Scientist: A leucine on one of the target's helices sits in the middle of this site, with binder side chains gathered around it. The target is a DNA-deoxyinosine glycosylase from Gammaproteobacteria, and the starting design is a 76-residue minibinder.

Target: MSSELLTGLAPIIGTRPRLLLLGSMPGAASLLEQRYYAHPRNLFWPFMQQLFGIPVELGYQQRCQWLTAQGIALWDVIAHCERPGSLDSAIKKSSVICNAIPQLLEAEPQIRKICFNGAKAAEEFKRHLLPLLKHRTDIKYVQLPSSSPAHASQSKEQKLELWAKALG

Starting design: MPRRLTRAELLLTLTPDELEEYAEWSPIISENPEEDSRAALRAYRELRRRAAASGSDDEPTRRALRALRRLARAYQ

Folding the sequences together gives this model.
């Protein structure tokens, strides 16, 4: 087939975000459904229920509104990439095109915390974006264990403790 | 300027295992089952076309075709 470049999701920002949560690139389920963390076994929305009381039964748009009311914005590091299959490990590094995160951070200077959902997000951010942000010494960076069902090295309870520390 | 993949094209990026897994839950949560069914059928037809063109009748391709057909029906 012709070059098949995946395209990530638009950011969910709200009016005055305090914290930007970044994944690497949406998983296949999220791209197909056009919703952040759509796979039924992804821990993200259960974690948001535990931390902020956002009911997982609520419609997606309403869940996003509750989340942005907590000052949390969602995006991903990668805007476009080639990825055979659905795993972060399959991302072709030479194909990566990043989202305009420096422009977001300039527009929303009260974002002073960036959390990475998984190691790939942190790796790609450090490689492509961090050099553009050396002037923002006020930003704190935290890497979190991935909420993805593919990441099983830590228990749900261990992950929730770390997520609570970072987002709470 | 990369173009956005259609839903049918996205389905074809999945492995047979991923397609089978997706088919178990997507119809339950679909908000647009008619369009989702049509996209699954387009993916099925395209994969069948590729298989015919290559002369291929391997087991992974047969699994993917069955998963896509089942997926399309399950939205209905």
């Amino acid at each position: 087939m012709s070059s098949e470049l995946l395209t990530g999701l638009a950011p969910i920002i709200g009016t005055r975000p305090r914290l930007l949560l970044l994944g690497s690139m949406p998983g296949a389920a999220s791209l197909l459904e056009q919703r952040y963390y759509a796979h039924p076994r992804n821990l993200f929305w259960p974690f948001m229920q535990q931390l902020f009381g956002i009911p997982v039964e609520l419609g997606y748009q309403q869940r996003c509104q509750w989340l942005t009311a907590q000052g949390i914005a969602l995006w991903d590091v990668i805007a476009h990439c080639e990825r055979p299959g659905s795993l972060d490990s399959a991302i072709k590094k030479s194909s990566v095109i990043c989202n305009a995160i420096p422009q977001l951070l300039e527009a929303e200077p009260q974002i002073r915390k960036i959390c990475f959902n998984g190691a790939k997000a942190a790796e790609e951010f450090k490689r492509h974006l961090l050099p553009l942000l050396k002037h923002r010494t006020d930003i704190k960076y935290v890497q979190l264990p991935s909420s993805s069902p593919a990441h099983a090295s830590q228990s749900k309870e261990q992950k929730l403790e770390l997520w609570a520390k970072a987002l709470g | 300027m990369p173009r956005r993949l259609t839903r049918a094209e996205l389905l074809l990026t999945l492995t047979p295992d991923e397609l089978e897994e997706y088919a178990e839950w997507s119809p339950i949560i679909s908000e647009n089952p008619e369009e989702d069914s049509r996209a699954a059928l387009r993916a099925y037809r395209e994969l069948r076309r590729r298989a015919a063109a290559s002369g291929s009748d391997d087991e992974p391709t047969r699994r993917a075709l069955r998963a896509l057909r089942r997926l399309a029906r399950a939205y209905q």

Colleague: That is the target's Leu32. Its helix also presents Ala29, Leu31 and Glu33, and its loops supply Glu4, His39, Pro40, Arg41, Gly85 and Ser86. The binder meets them mainly with its N-terminal loop and first two helices. Every structure and binding effect we discuss is computed, not measured.

Scientist: Take L10F first. The binder's Leu10, in helix 1, packs against the target's Leu31 and Leu32.

Colleague: That substitution is expected to hurt badly. The mutant has no reliable docking arrangement. Phenylalanine is still hydrophobic, but its rigid ring may be too bulky for this spot.

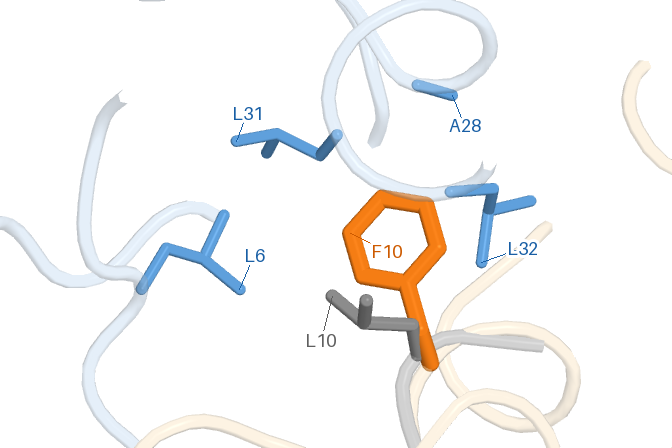
L10F beside the target's Leu31 and Leu32, with the old side chain gray, the new one orange and target residues blue. Dashes in these pictures mark polar contacts in a single prediction; the description keeps to bonds found in a majority of the models.

Scientist: What about W25R? In helix 2, Trp25 rests on the target's Ala29, His39 and Pro40.

Colleague: It too is expected to hurt greatly, and the binder's placement becomes uncertain. Arginine probably cannot replace the broad indole surface, and it brings positive charge toward the target's Arg41.

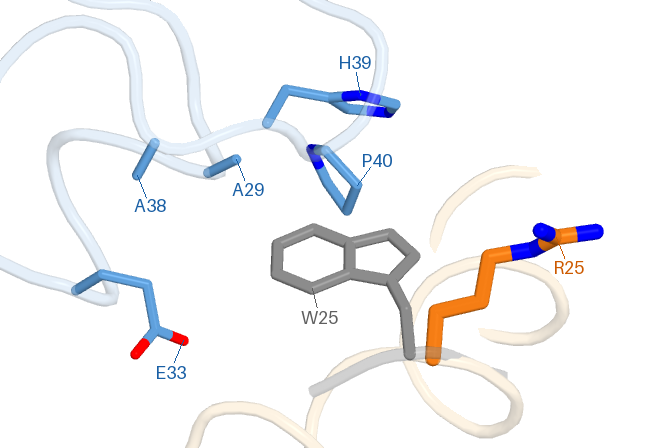
W25R laid onto the parent's pose, near the target's Ala29, His39 and Pro40.

Scientist: And L11A with I29L? The binder's Leu11 packs on the target's Leu32, while Ile29 only grazes the target's Arg35.

Colleague: The pair is expected to hurt. Leu29 now meets the target's Pro40, but Ala11 hardly reaches Leu32. Lost hydrophobic cover may outweigh the gain, though the two effects cannot be separated.

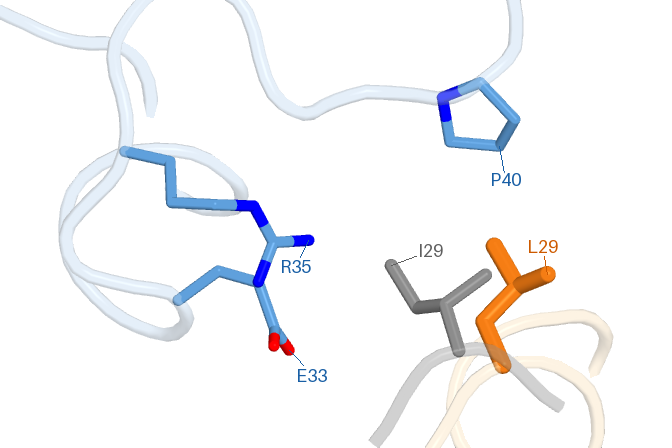
I29L near the target's Glu33, Arg35 and Pro40.

Scientist: L5Y changes the binder's N-terminal loop, where its Leu5 leans on the target's Glu4.

Colleague: Tyrosine is expected to hurt there. Yet it hydrogen-bonds to the backbone of the target's Glu4 and packs on that residue and the target's Leu5 and Leu6. These added contacts leave the loss unexplained.

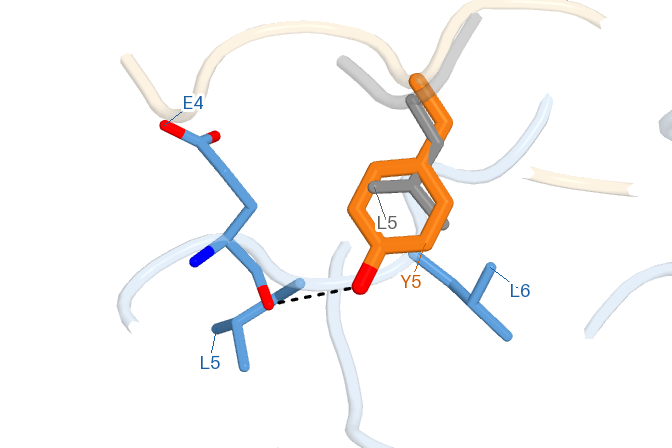
L5Y beside the target's Glu4, Leu5 and Leu6.

Scientist: How does E21P fare? Glu21, in helix 2, hydrogen-bonds to the target's His39 and forms a salt bridge with its Arg41.

Colleague: Expect it to hurt severely. No dependable pose emerges. Losing the carboxylate that suits both partners is a likely cause, and proline may also distort the helix.

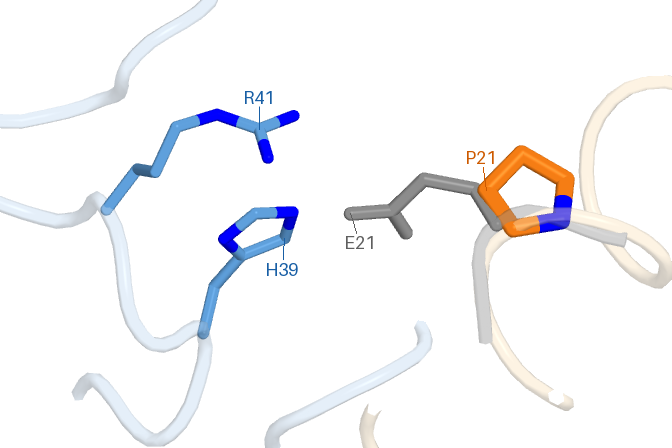
E21P near the target's His39 and Arg41.

Scientist: Suppose that glutamate changes through E21M, together with Y22L. Tyr22 packs on the target's Leu32 and hydrogen-bonds to its Glu33.

Colleague: This mutant is also expected to hurt a great deal, and its docking is unresolved. Both new residues suit a helix, but neither can supply the old polar bonds. That may be the trouble, though neither can be blamed individually.

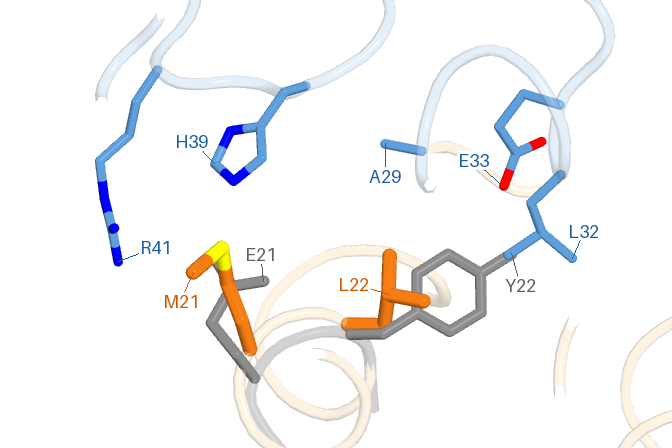
E21M and Y22L near the target's Leu32, Glu33, His39 and Arg41.

Scientist: R50M lies in helix 3, where Arg50 has no lasting contact with the target.

Colleague: It is expected to hurt nonetheless. Methionine makes no stable contact either, so the interface offers no explanation.

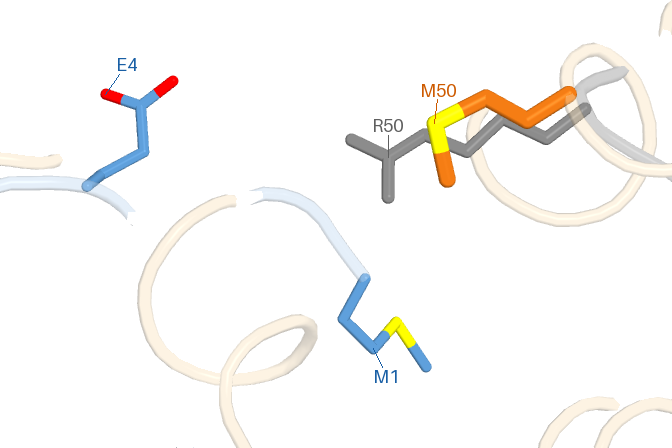
R50M with the target's Met1 and Glu4.

Scientist: And R50W, putting a large ring in place of the same arginine?

Colleague: Again, the substitution is expected to hurt, and tryptophan finds no steady partner. Both replacements remove a positive charge, which might support the binder's fold or attract the target from a distance, but that is conjecture.

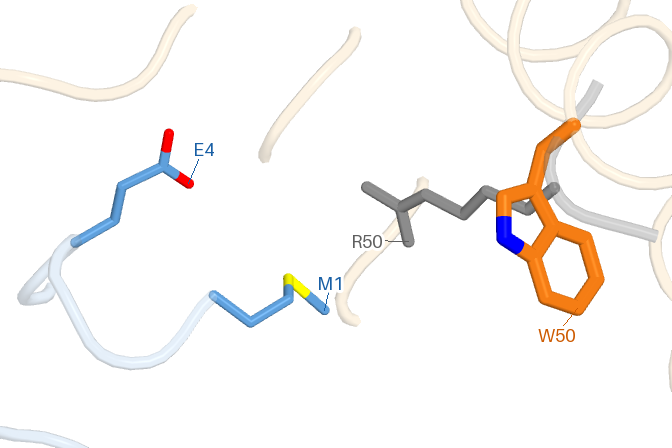
R50W with the target's Met1 and Glu4.

Scientist: Consider L14I with S26A. Leu14, in the loop after helix 1, brushes the target's Ala28 and Leu32. Ser26, in helix 2, hydrogen-bonds to the target's Glu33.

Colleague: Together they are expected to help, and this mutant becomes the parent. Ile14 keeps those light contacts and also brushes the target's Gly85, while Ala26 gives up the hydrogen bond and only skims Glu33. Alanine may steady the helix, or isoleucine may fit the loop better; neither is tested alone.

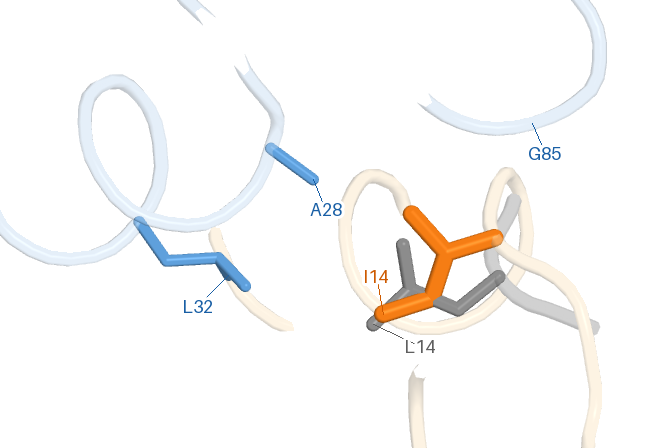
L14I among the target's Ala28, Leu32 and Gly85.

Scientist: From that parent, what of E9N with T15N? The binder's Glu9 sits near the like-charged Glu4 of the target, and Thr15 grazes the target's Gly85.

Colleague: The combination is expected to hurt. Asn9 removes the repulsion without finding a partner, and Asn15 still grazes Gly85. Ile14 settles onto the target's Ala28, but the parent's salt bridge from Arg3 to the target's Glu4 disappears, as does Trp25's packing on the target's Glu33. Those indirect losses may cancel any benefit.

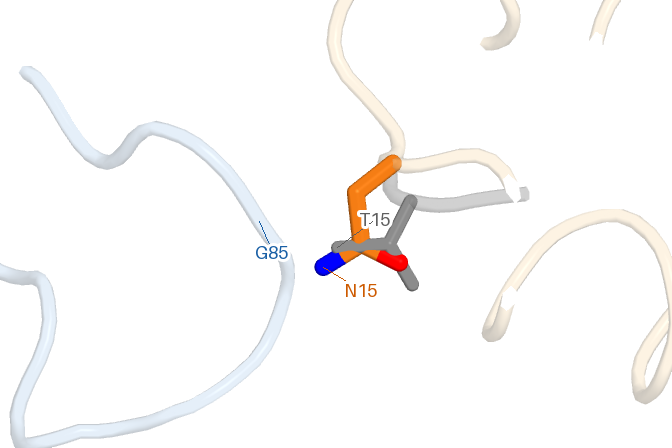
T15N beside the target's Gly85.

Scientist: L10W comes with T13Q. Leu10 lies against the target's Leu31 and Leu32, and Thr13 makes a backbone-to-backbone hydrogen bond with its Gly85.

Colleague: They are expected to hurt heavily, leaving no trustworthy model of the complex. Crowding at position 10 would agree with the phenylalanine result, although glutamine could contribute too.

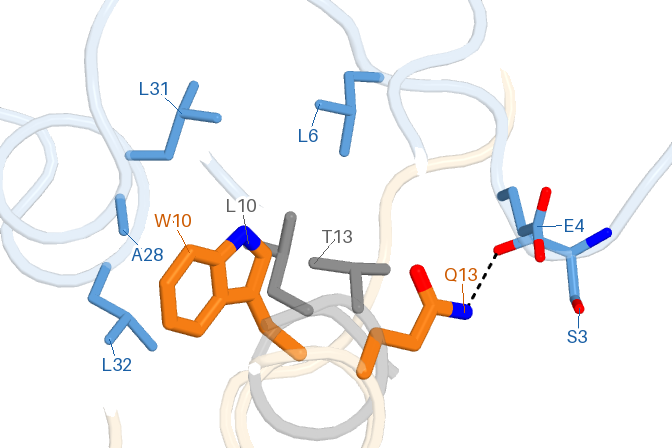
L10W and T13Q near the target's Leu6, Leu31 and Leu32.

Scientist: What happens with Y22I and W25I? Tyr22 contacts the target's Leu32 and Glu33, and Trp25 covers its Ala29, Glu33, His39 and Pro40.

Colleague: Replacing both rings is expected to hurt. Ile22 packs on the target's Ala28, Ala29 and Leu32 but has no hydroxyl for Glu33, and Ile25 retains only His39 and Pro40. The binder shifts, gaining some packing elsewhere while breaking the hydrogen bonds from Thr13 and Glu18 to the target's Gly85 and Ser86. The aromatics may hold it in register with that loop.

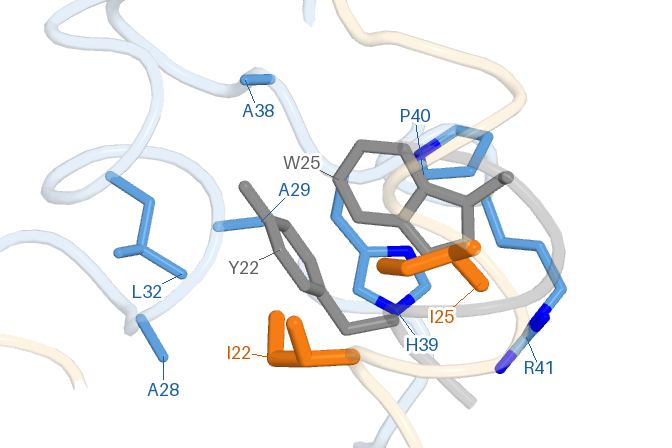
Y22I and W25I near the target's Ala29, Leu32, His39 and Pro40.

Scientist: Then there is P2T with L10V. The binder's Pro2 packs on the target's Leu5 and His80, and Leu10 on its Leu31 and Leu32.

Colleague: This pair is expected to hurt sharply. Thr2 loses His80 and Val10 loses Leu31. The binder moves, and although Thr13 finds a backbone hydrogen bond to the target's Arg83, the bonds to Gly85 and Ser86 vanish. Valine may be too short where the aromatics seem too large, but the loss of proline could matter as well.

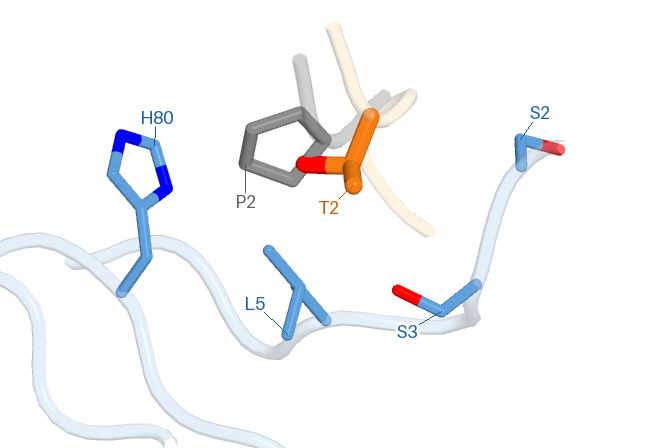
P2T near the target's Leu5 and His80.

Scientist: How about R3M with E21A? Arg3 forms a salt bridge with the target's Glu4, and Glu21 engages its His39 and Arg41.

Colleague: Those substitutions are expected to hurt considerably. Met3 only brushes the target's Leu5 and Thr7, and Ala21 holds on to nothing. Every mutant lacking Glu21 has fared very poorly, which suggests its charge matters, though this one also sacrifices Arg3's pairing.

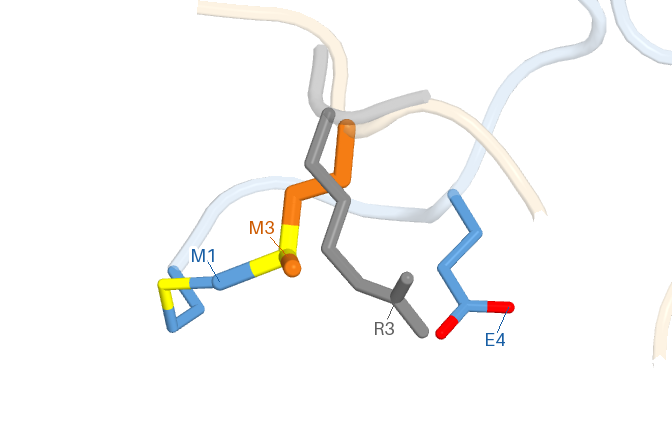
R3M near the target's Met1 and Glu4.

Scientist: R7K is in helix 1. Arg7 packs on the target's Leu32, hydrogen-bonds to its backbone and forms a salt bridge with Glu33.

Colleague: Lysine is expected to help, so it joins the parent. It preserves all those interactions. Elsewhere, the binder's Arg4 gains a hydrogen bond to the backbone of the target's Gly8, while Arg3 loses its bridge to the target's Glu4. The slimmer cation may fit more comfortably, but the contacts give no clear reason.

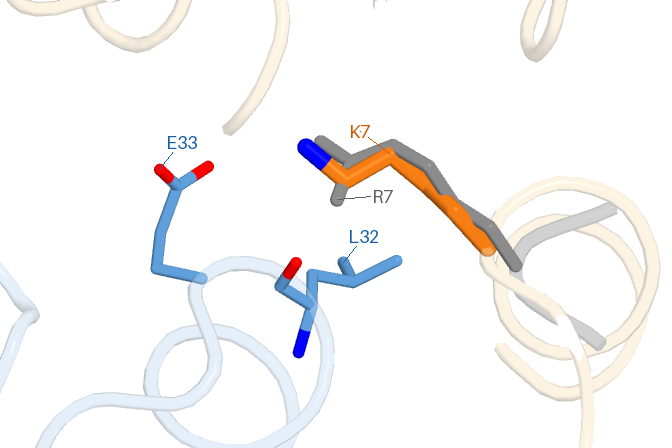
R7K beside the target's Leu32 and Glu33.

Scientist: And M1V? The binder's first residue has no persistent contact with the target.

Colleague: It is expected to make essentially no difference, so the parent keeps methionine. Valine is equally unengaged, as one might expect at a loose chain end.

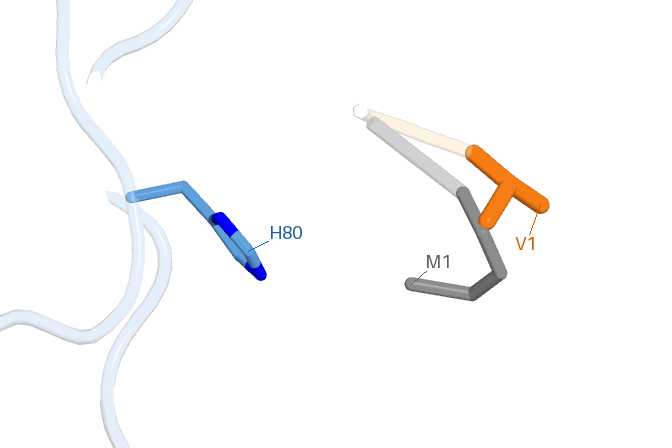
M1V with the target's His80.

Scientist: What about I28S in helix 2 and S37R in helix 3? Neither old residue holds a contact with the target.

Colleague: The two are expected to help, and both are carried forward. Ser28 and Arg37 also stay off the target, so contacts cannot account for the gain. An effect on the binder's own fold or charge is possible, with no way to credit either one.

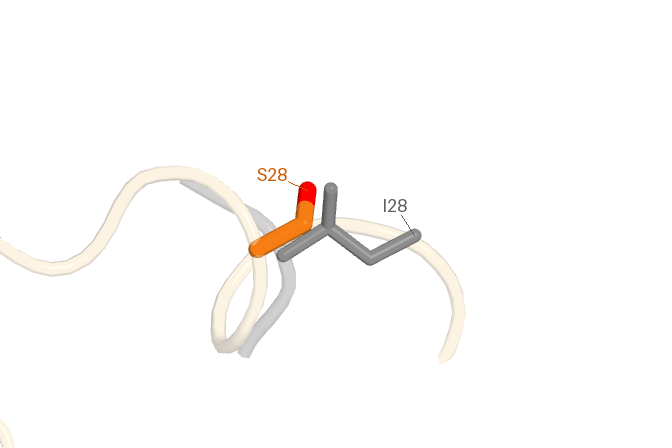
I28S, with no target residue close enough to be drawn.

Scientist: Now take K7I with A26Y. Lys7 engages the target's Leu32 and Glu33, while Ala26 just skims Glu33.

Colleague: That mutant is expected to hurt substantially. Tyr26 packs on both target residues and hydrogen-bonds to Glu33, and a few contacts form elsewhere. But Ile7 scarcely meets Leu32 and has no charge, while Tyr22 and Trp25 lose their interactions with Glu33. The missing cation, or a new ring displacing its neighbours, could be responsible.

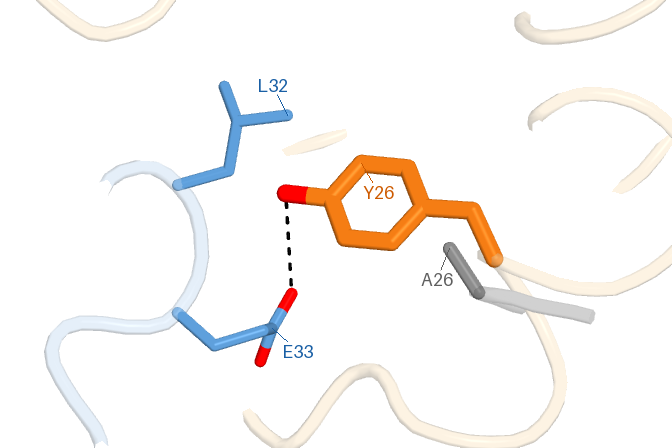
A26Y against the target's Leu32 and Glu33.

Scientist: Which design is best overall?

Colleague: The parent carrying R7K, L14I, S26A, I28S and S37R. It is predicted to be far better than the start, with a confidently modelled interface.

Final design: MPRRLTKAELLLTITPDELEEYAEWAPSISENPEEDRRAALRAYRELRRRAAASGSDDEPTRRALRALRRLARAYQ

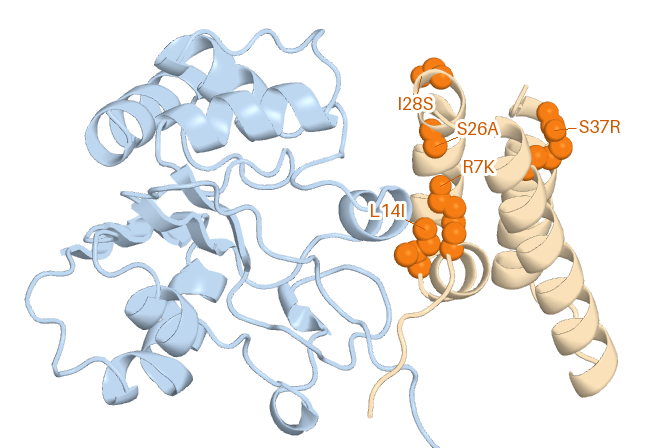
The final complex, with the target pale blue, the binder pale orange and side chains that differ from the start as orange spheres.

Scientist: So what does this target want from a binder?

Colleague: The predictions favor hydrophobic cover around the target's Leu32, supplied by the binder's Leu10, Leu11 and Tyr22, with position 10 apparently needing leucine's size and shape. Position 7 suits a long cation, preferably lysine, that reaches the target's Leu32 backbone and Glu33. Tyr22 adds a hydroxyl for Glu33, Trp25 spreads across the target's Ala29, His39 and Pro40, and Glu21 supplies an acid for its His39 and Arg41.

Around that core, the favored design keeps Thr13 and Glu18 bonded to the target's Gly85 and Ser86, Pro2 against its Leu5 and His80, Arg4 bonded to its Gln34, and Glu31 paired with its Arg35. The predictions argue against resizing Leu10, replacing the aromatics, removing the charge at 7 or 21, or putting a hydrophobic residue at 50, though several of these lessons rest on paired substitutions. They also caution against adding a ring at 5 or 26 simply for extra contacts.